# Antibody substitutions against a Kytococcus nucleotidyl transferase domain protein

The target is a polymerase nucleotidyl transferase domain-containing protein from Kytococcus.

Target sequence: MLHTTPGRALARHRSELIALLARHGMTNPRVFGSVARREDVPGSDLDVLVDVTPQIDLLDLIDAAEEAEALLEVPVELVASRALRPGHEILRTAVAL

Starting antibody Fv, numbered sequentially along each chain: VH: QVQLQQSDAELVKPGASVKISCKASGYTFTNYLMHWVKQKPEQGLEWIGYILPSAGTTKYNEKFKGKATLTADKSSSTAYMQLNSLTSEDSAVYFCKMRAVRYWGQGTTLTVSS VL: DIVMTQSQKFMSTSLGNRVSVTCKASQNIGTSLAWFQQKPGQSPKTLIYSASYRYSGVPDRFTGSGSGTDFTLTINNVQSEDLAEYFCQQYNSHPYTFGGGTKLEIK

The two are predicted to dock like this:
């Protein structure tokens, strides 16, 4: 798949992605950005919002995103929900996997 | 404790192939990317690519497509890099590293001599 | 490919001084930058990730700063064990690329 969209990649690997995130202590994954709006094109990021425990730091998010990118073969960004202010648009509009 | 143990130094002739190993311990091998990096004797680091052992997926720096082949053996927790059609330009120290920014192996020196 | 430039190949300093190693990316990489230290005959080891976060076990006299294209590693109170080469690496996009390195000498 030379030019797959993040939405198609997610559809093919949804359960694997959820399991990967869970192994990293990351739960309640939701998508936001272009995939959530169904505007994603080849080259777009897959933007994923996750809940984490206090022990999970920024380096863990970087590692998990890199592994998710390897799995899905599209760029992945992970954002922890606690890094966002209450009422943030992402928190209100993200769509459950 | 995470440990990446690489195979011993190699001295090989031009045109040959070599397979460098990286045995992982202290973590769940199949769950994390294994990267490979080339360092020329004076310096200069080049990212070769990675493998995700659980899925077998790979990504290569375009410069190394056709030169390097990355594989993993899940049963032995060992990643491999094969280098083909060796020339003196392939003489370098090769490192495996776990994850993008965490742990490095000790390095494997490859000398390609005519 | 994103080119990472470390304009200073060599730097010389005295014990206790402050030095700054710079790294410039050819395009915006946000904060997806790591700094590595490599002592002679050893594997690199991680000092800084995400431009400014110290890796576990790294002394607090090492600090990283910058975002976008301009990044700095600052070593305060330079110690004799800091004799090494320092590399930056971007991990924003493939292929990941490294700076050419800066060798720190202590006179």
């Amino acid at each position: 798949m030379l030019h797959t969209t993040p939405g198609r990649a997610l559809a093919r690997h949804r359960s694997e992605l959820i399991a990967l995130l869970a192994r990293h202590g990351m739960t309640n994954p939701r998508v936001f950005g272009s995939v959530a709006r169904r505007e994603d094109v080849p080259g777009s990021d897959l933007d994923v919002l996750v809940d984490v425990t206090p022990q999970i730091d920024l380096l863990d998010l970087i590692d998990a995103a890199e592994e998710a990118e390897a799995l899905l073969e599209v760029p992945v960004e992970l954002v922890a929900s606690r890094a966002l202010r209450p009422g943030h648009e992402i928190l209100r509009t993200a769509v459950a996997l | 404790q995470v440990q990446l143990q690489q195979s011993d130094a190699e001295l090989v002739k031009p045109g040959a192939s070599v397979k460098i190993s990286c045995k992982a311990s202290g973590y769940t091998f199949t769950n994390y990317l294994m990267h490979w990096v080339k360092q020329k004797p004076e310096q200069g680091l080049e990212w070769i690519g990675y493998i995700l052992p659980s899925a077998g997926t790979t990504k290569y720096n375009e410069k190394f497509k056709g030169k390097a082949t990355l594989t993993a053996d899940k049963s032995s927790s060992t990643a491999y890099m094969q280098l083909n059609s060796l020339t003196s330009e392939d003489s370098a120290v090769y490192f495996c590293k776990m994850r993008a920014v965490r742990y490095w192996g000790q390095g494997t020196t490859l000398t390609v001599s005519s | 490919d994103i080119v990472m430039t470390q304009s200073q190949k060599f730097m010389s300093t005295s014990l206790g001084n402050r030095v700054s190693v710079t790294c410039k990316a050819s395009q915006n990489i946000g904060t997806s930058l790591a700094w590595f230290q490599q002592k002679p005959g050893q594997s690199p080891k991680t000092l800084i990730y995400s431009a400014s976060y110290r890796y576990s076990g790294v002394p607090d006299r090492f600090t990283g700063s910058g975002s976008g294209t301009d990044f700095t590693l600052t070593i305060n109170n330079v110690q004799s064990e800091d004799l090494a080469e320092y590399f930056c690496q971007q991990y924003n996009s493939h292929p990941y690329t490294f700076g050419g390195g800066t060798k720190l000498e202590i006179k």

All structures and binding outcomes here are computed by a model rather than measured.

## VH Arg102 to Lys and VL Tyr49 to Met

The first candidate changes VH Arg102 to Lys and VL Tyr49 to Met, and is predicted to bind worse than the starting design, our initial reference. There, both residues pack against the target's Leu59, and the CDR-H3 arginine forms salt bridges with its Asp60 and Asp63. Lysine keeps the charge without the broad guanidinium group, while methionine lacks a flat ring. The candidate has no reliable pose, and either change could be responsible.

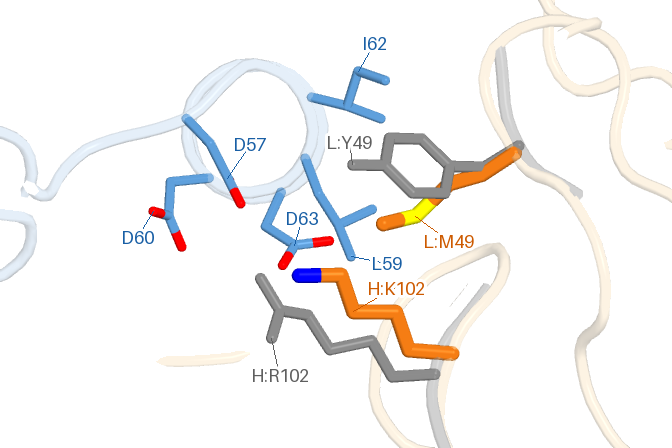
VH Arg102 to Lys and VL Tyr49 to Met are overlaid on the earlier pose near target Leu59, Asp60 and Asp63, with old side chains gray, new ones orange and target residues blue. Here and below, any dashes link polar atoms that lie close in one sampled model; some don't hold up in repeat predictions, and the text doesn't count them.

## VH Asn31 to Lys and Thr57 to Ser

Changing VH Asn31 to Lys together with VH Thr57 to Ser is computed to be unfavorable. Asn31, in CDR-H1, hydrogen-bonds to the target's Arg23, while Thr57, in CDR-H2, only grazes its Ala70 and Glu73. A lysine beside an arginine could be repelled, but the pose is uncertain and the substitutions are not tested separately.

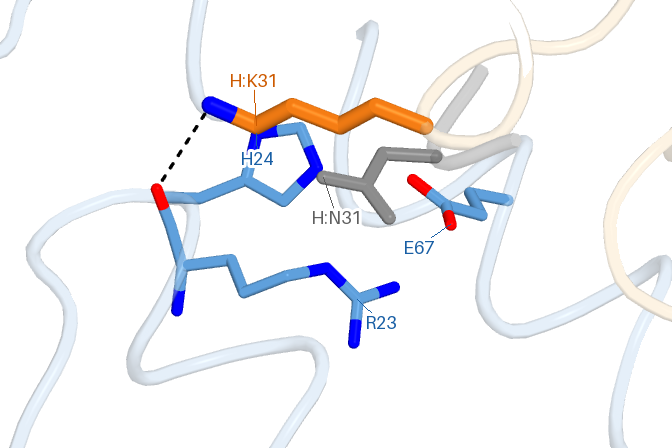
VH Asn31 to Lys is shown with target Arg23, His24 and Glu67.

## VH Tyr50 to Met

With VH Tyr50 to Met, the candidate is predicted to bind much worse. The CDR-H2 tyrosine rests against the target's helical Ala70, and without it the model finds no dependable pose. Alanine's small side chain lets a ring lie close to the helix, a fit that flexible methionine may not reproduce.

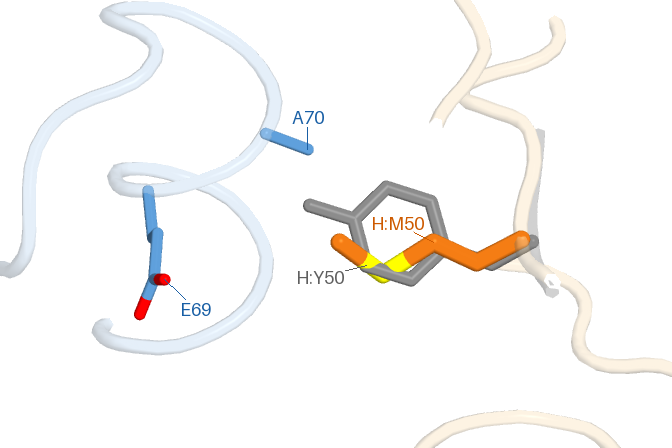
VH Tyr50 to Met is overlaid on the earlier pose beside target Glu69 and Ala70.

## VL Tyr96 to Ser

VL Tyr96 to Ser leaves predicted binding about the same. The CDR-L3 tyrosine hydrogen-bonds to the target's Glu66, whereas the short serine makes no lasting contact. VH Ala100 also loses its backbone hydrogen bond to that glutamate, while VH Arg99 gains a salt bridge to target Asp60. These changes may offset each other, or the lost bonds may contribute little. The reference keeps tyrosine.

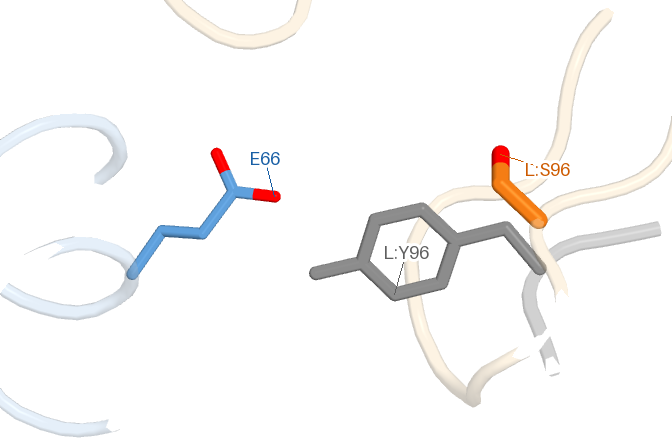
VL Tyr96 to Ser is shown with target Glu66.

## VH Thr57 to Ile

VH Thr57 to Ile is computed to be favorable. Where threonine only brushes the surface, isoleucine packs against the target's Ala70 and Leu71. Both residues are beta-branched, but the larger, nonpolar one probably suits this hydrophobic patch better, even though VH Tyr32 stops packing on target Glu67. This candidate becomes the reference.

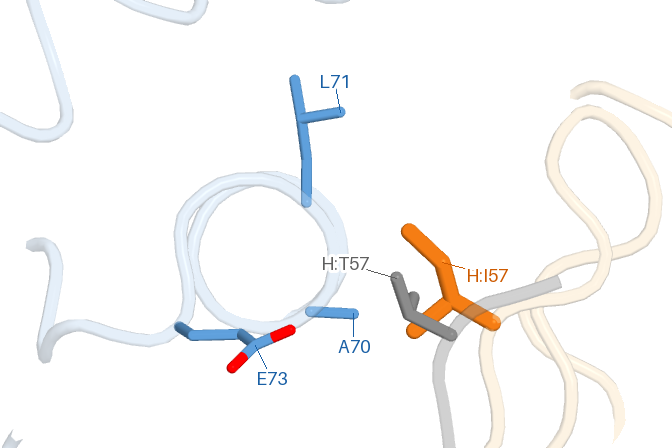
VH Thr57 to Ile is shown with target Ala70, Leu71 and Glu73.

## VH Val101 to Ala

Predicted binding is essentially unchanged by VH Val101 to Ala. The CDR-H3 valine packs on the target's Leu59, and alanine has no steady contact. Elsewhere, VL Tyr49 picks up target Ile62 and VH Ile57 lets go of target Ala70. Several other antibody residues meet Leu59 in the reference, which may make the valine dispensable. The substitution is not carried forward.

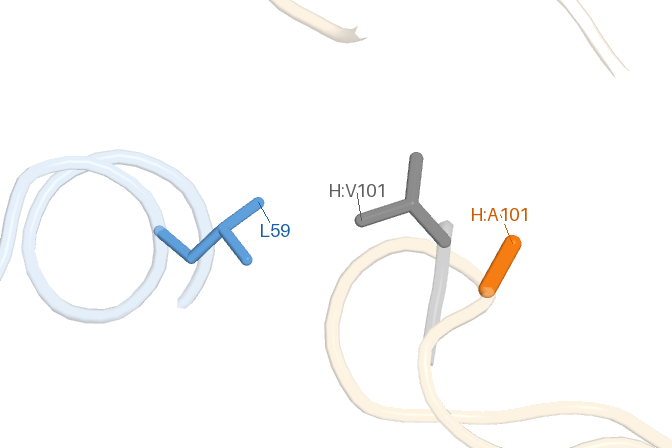
VH Val101 to Ala is shown with target Leu59.

## VH Tyr50 to Ile and VL Tyr53 to His

Pairing VH Tyr50 to Ile with VL Tyr53 to His is computed to be strongly unfavorable. In the reference, VH Tyr50 covers the target's Ala70, and VL Tyr53, in CDR-L2, lies against its Leu58. No trustworthy pose remains. The result agrees with a need for the ring at VH position 50, though the smaller, more polar histidine could also contribute.

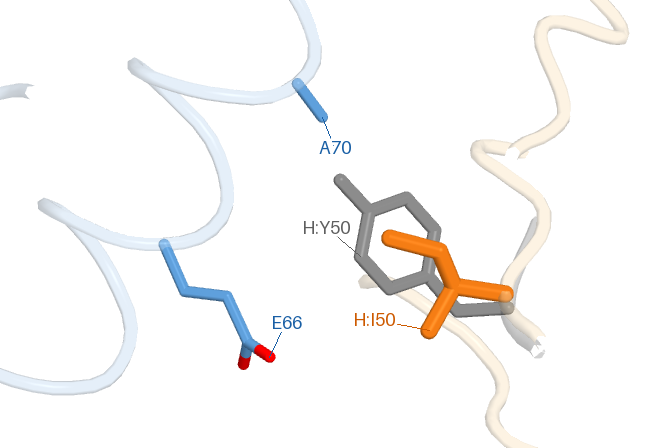
VH Tyr50 to Ile is overlaid on the earlier pose near target Glu66 and Ala70.

## VL Tyr49 to Glu and Tyr53 to Trp

A candidate carrying VL Tyr49 to Glu and VL Tyr53 to Trp is predicted to bind far worse. The original tyrosines pack on the target's Leu59 and Leu58, respectively. Glutamate would bring negative charge to a hydrophobic patch flanked by aspartates, and tryptophan might crowd it. With the pose unresolved and both positions changed, these remain conjectures.

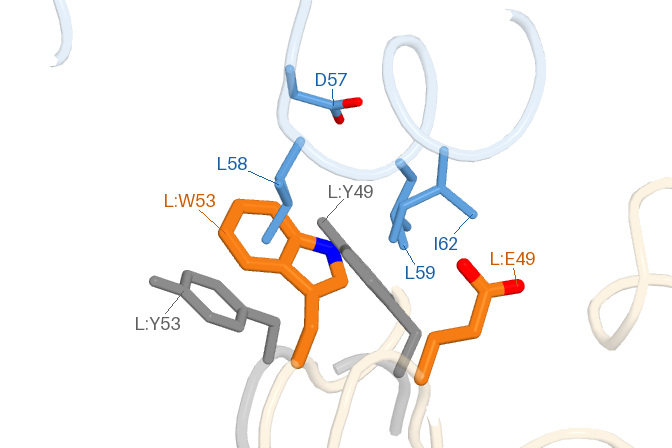
VL Tyr49 to Glu and Tyr53 to Trp are shown with target Asp57, Leu58, Leu59 and Ile62.

## VL Tyr49 to Val

On its own, VL Tyr49 to Val is computed to be unfavorable. Valine at this framework position still packs on the target's Leu59. VH His35 gains packing on target Glu66, and VH Ile57 loses target Ala70. These contacts do not clearly explain the decline, but a broad ring may cover the leucine better than a small side chain, consistent with the methionine and glutamate candidates.

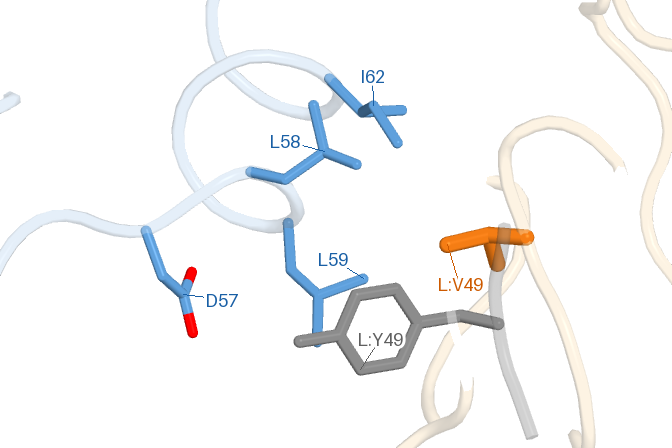
VL Tyr49 to Val is shown with target Asp57, Leu58, Leu59 and Ile62.

## VH Leu33 to Phe and Ile57 to His

Combining VH Leu33 to Phe with VH Ile57 to His gives a candidate predicted to bind much worse. Leu33, in CDR-H1, fits against the target's Glu66 and Glu67, and Ile57 against its Ala70 and Leu71. Phenylalanine may be too bulky and histidine may lose the nonpolar fit. The model cannot place this antibody reliably, and the two effects cannot be separated.

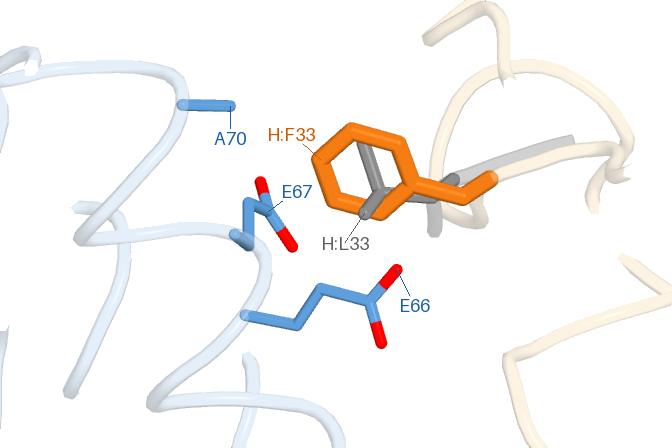
VH Leu33 to Phe is shown with target Glu66, Glu67 and Ala70.

## VH Leu52 to Asn

VH Leu52 to Asn is predicted to bind worse. Both leucine and asparagine at this CDR-H2 position make only glancing contact with the target's Glu67. However, VH Ile57 loses its packing on target Ala70 and Leu71, while VL Tyr49 gains target Ile62. A nonpolar residue at position 52 may help hold nearby Ile57 against the helix.

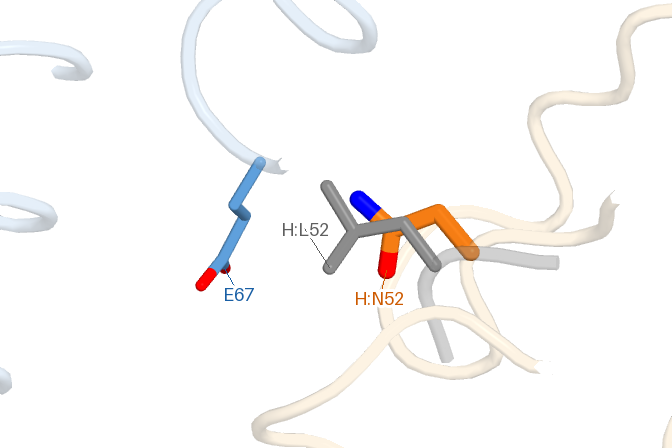
VH Leu52 to Asn is shown with target Glu67.

## VH Arg102 to Gly

VH Arg102 to Gly is computed to be favorable. Glycine gives up the arginine's packing on the target's Leu59 and its salt bridges to Asp60 and Asp63. In exchange, VH Tyr32 moves from target His24 to Asp63, VL Tyr49 reaches target Ile62, and VL His94 meets target Glu69.

In the reference, VH Arg99 also pairs with target Asp63, so removing one arginine may relieve crowding and let the interface settle differently. The glycine candidate is the new reference.

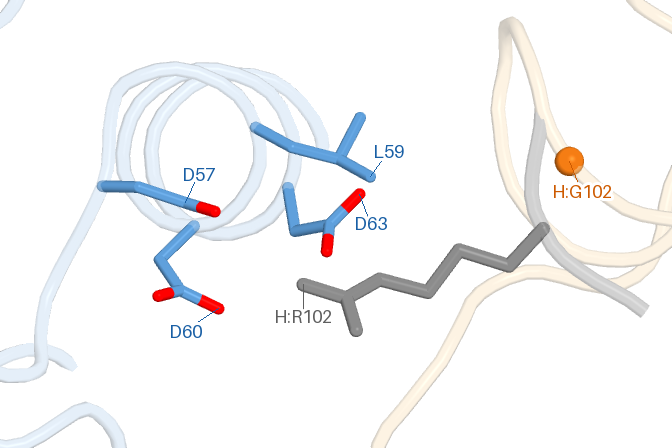
VH Arg102 to Gly is shown with target Asp57, Leu59, Asp60 and Asp63.

## VH Leu52 to Met and Arg99 to Gly

With VH Leu52 to Met and VH Arg99 to Gly, the candidate is predicted to bind better. Methionine packs on the target's Glu67, as leucine does in the current reference. Glycine gives up the CDR-H3 arginine's salt bridge to target Asp63 and its packing there and on Leu59, only skimming Asp63 and Glu66.

Meanwhile, VH Asn31 gains a backbone hydrogen bond to target His24, and VH Leu33 gains packing on target Glu67 and Ala70. CDR-H1 may now sit closer, but neither substitution can be credited alone. Both enter the reference.

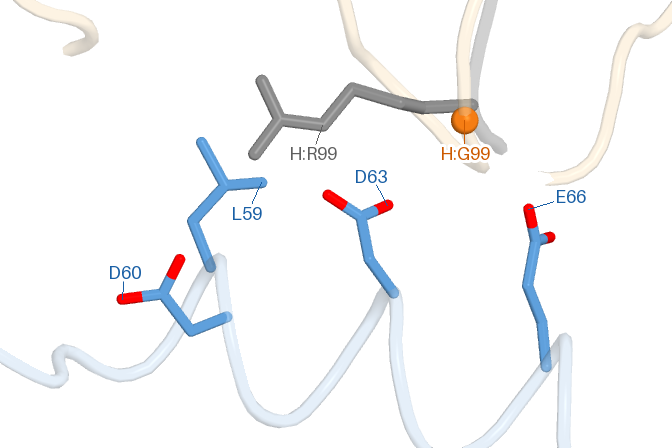
VH Arg99 to Gly is shown with target Leu59, Asp60, Asp63 and Glu66.

## VL Tyr96 to Trp

VL Tyr96 to Trp is computed to be neutral. Tyrosine's hydrogen bond to the target's Glu66 gives way to packing by the larger ring on the same residue. The position seems to accommodate extra bulk without benefiting from it, and the reference stands.

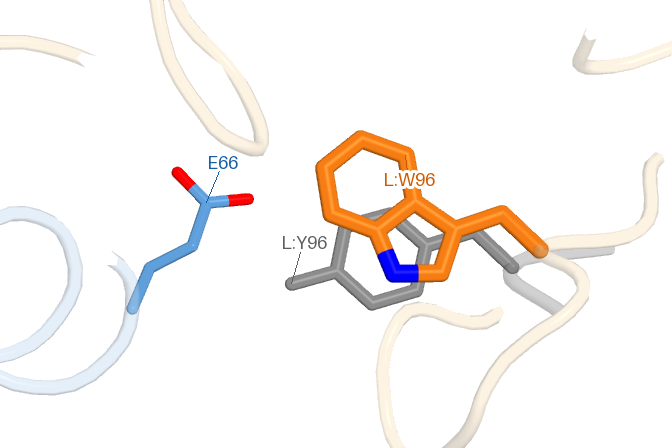
VL Tyr96 to Trp is shown with target Glu66.

## VL Tyr96 to Asn

For VL Tyr96 to Asn, predicted binding hardly changes. Asparagine loses the hydrogen bond to the target's Glu66 and forms no persistent contact in its place. Taken with serine and tryptophan, this suggests that the bond adds little, perhaps because VH residues also engage that glutamate. Tyrosine stays.

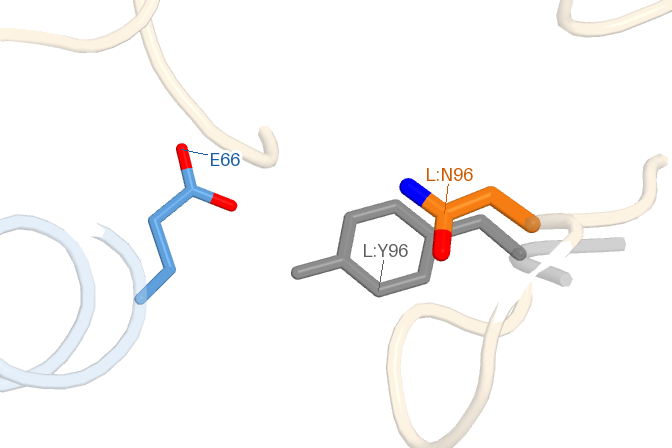
VL Tyr96 to Asn is shown with target Glu66.

## VH Gly102 to Arg

VH Gly102 to Arg is computed to be favorable. Where glycine has no steady contact, arginine packs on the target's Leu59 and Asp63 and forms salt bridges with Asp60 and Asp63. This candidate becomes the reference.

Removing this same arginine is also favorable in the earlier background, but VH now carries Gly99 and Met52. One plausible reading is that Arg102 fits the acidic patch better once Arg99 no longer competes for it. A substitution's predicted value can depend on the residues around it.

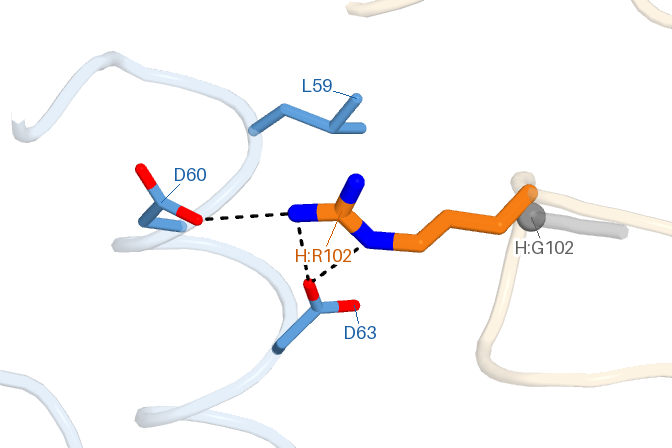
VH Gly102 to Arg is shown with target Leu59, Asp60 and Asp63.

## VH Ser54 to Gly and Arg102 to Tyr

Changing VH Ser54 to Gly and VH Arg102 to Tyr is computed to be strongly unfavorable. In CDR-H2, glycine loses serine's faint contact with the target's Arg23 and Glu67. Tyrosine keeps the packing on target Leu59 and Asp63, but offers only a hydrogen bond to Asp63 in place of the salt bridges.

VH Tyr32 gains a backbone hydrogen bond to target Glu67, while VH Ile57 loses target Ala70 and VL Tyr91 loses target Ile62. Lost charge pairing is a plausible cause, though glycine could also loosen CDR-H2. Neither substitution is kept.

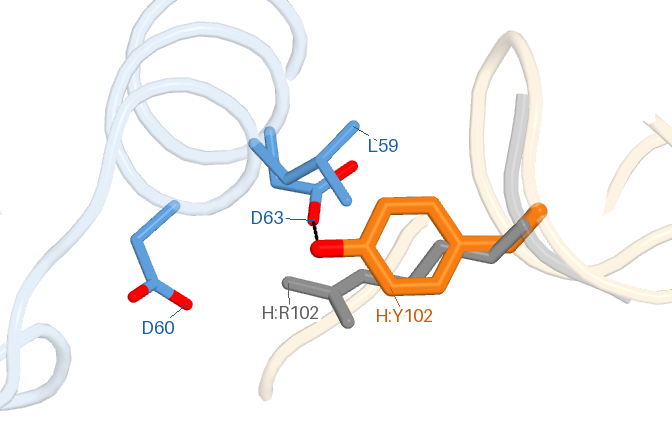
VH Arg102 to Tyr is shown with target Leu59, Asp60 and Asp63.

## What the predictions favor

The best design is the candidate that restores VH Arg102. It differs from the start by VH Leu52 to Met, Thr57 to Ile and Arg99 to Gly, has a confidently modelled interface, and is predicted to bind far better than the starting antibody.

Final sequence: VH: QVQLQQSDAELVKPGASVKISCKASGYTFTNYLMHWVKQKPEQGLEWIGYIMPSAGITKYNEKFKGKATLTADKSSSTAYMQLNSLTSEDSAVYFCKMGAVRYWGQGTTLTVSS VL: DIVMTQSQKFMSTSLGNRVSVTCKASQNIGTSLAWFQQKPGQSPKTLIYSASYRYSGVPDRFTGSGSGTDFTLTINNVQSEDLAEYFCQQYNSHPYTFGGGTKLEIK

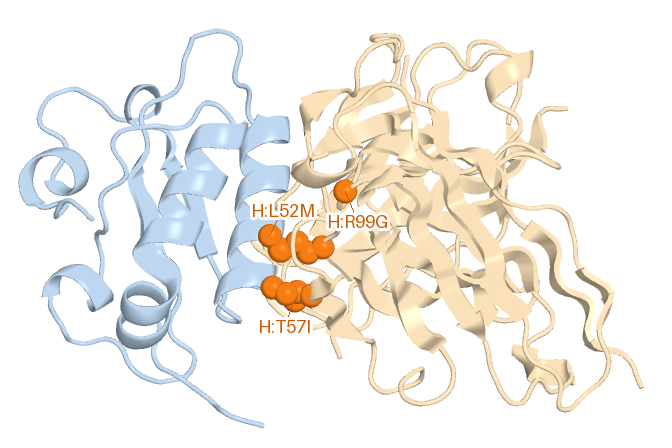
The final complex shows the target in pale blue, the antibody in pale orange and the side chains that differ from the start as orange spheres.

The predictions favor nonpolar coverage of two helical patches on the target. At Ala70 and Leu71, they favor the ring of VH Tyr50 and the aliphatic VH Ile57, with Leu33 and a nonpolar residue at VH position 52 alongside. At Leu58, Leu59 and Ile62, the best design uses VL Tyr49, Tyr53, Tyr55 and Tyr91. Of these, only Tyr49 is tested alone, and its ring is preferred to valine.

For the target's Asp60 and Asp63, the predictions favor a single arginine at VH position 102, with glycine at 99. Target Glu66 takes hydrogen bonds from VH His35 and the VH Ala100 backbone, while VH Asn31 bonds to target Arg23 and His24, although the importance of these bonds is not isolated. VL position 96 tolerates varied side chains, and VH position 101 tolerates alanine.

The computed results argue against replacing VH Tyr50 or VL Tyr49 with nonaromatic residues, putting polar asparagine at VH position 52, and crowding two arginines onto the target's Asp63. Added bulk at VH position 33, positive charge facing target Arg23 and tyrosine at VH position 102 also warrant caution, though that evidence comes only from paired substitutions.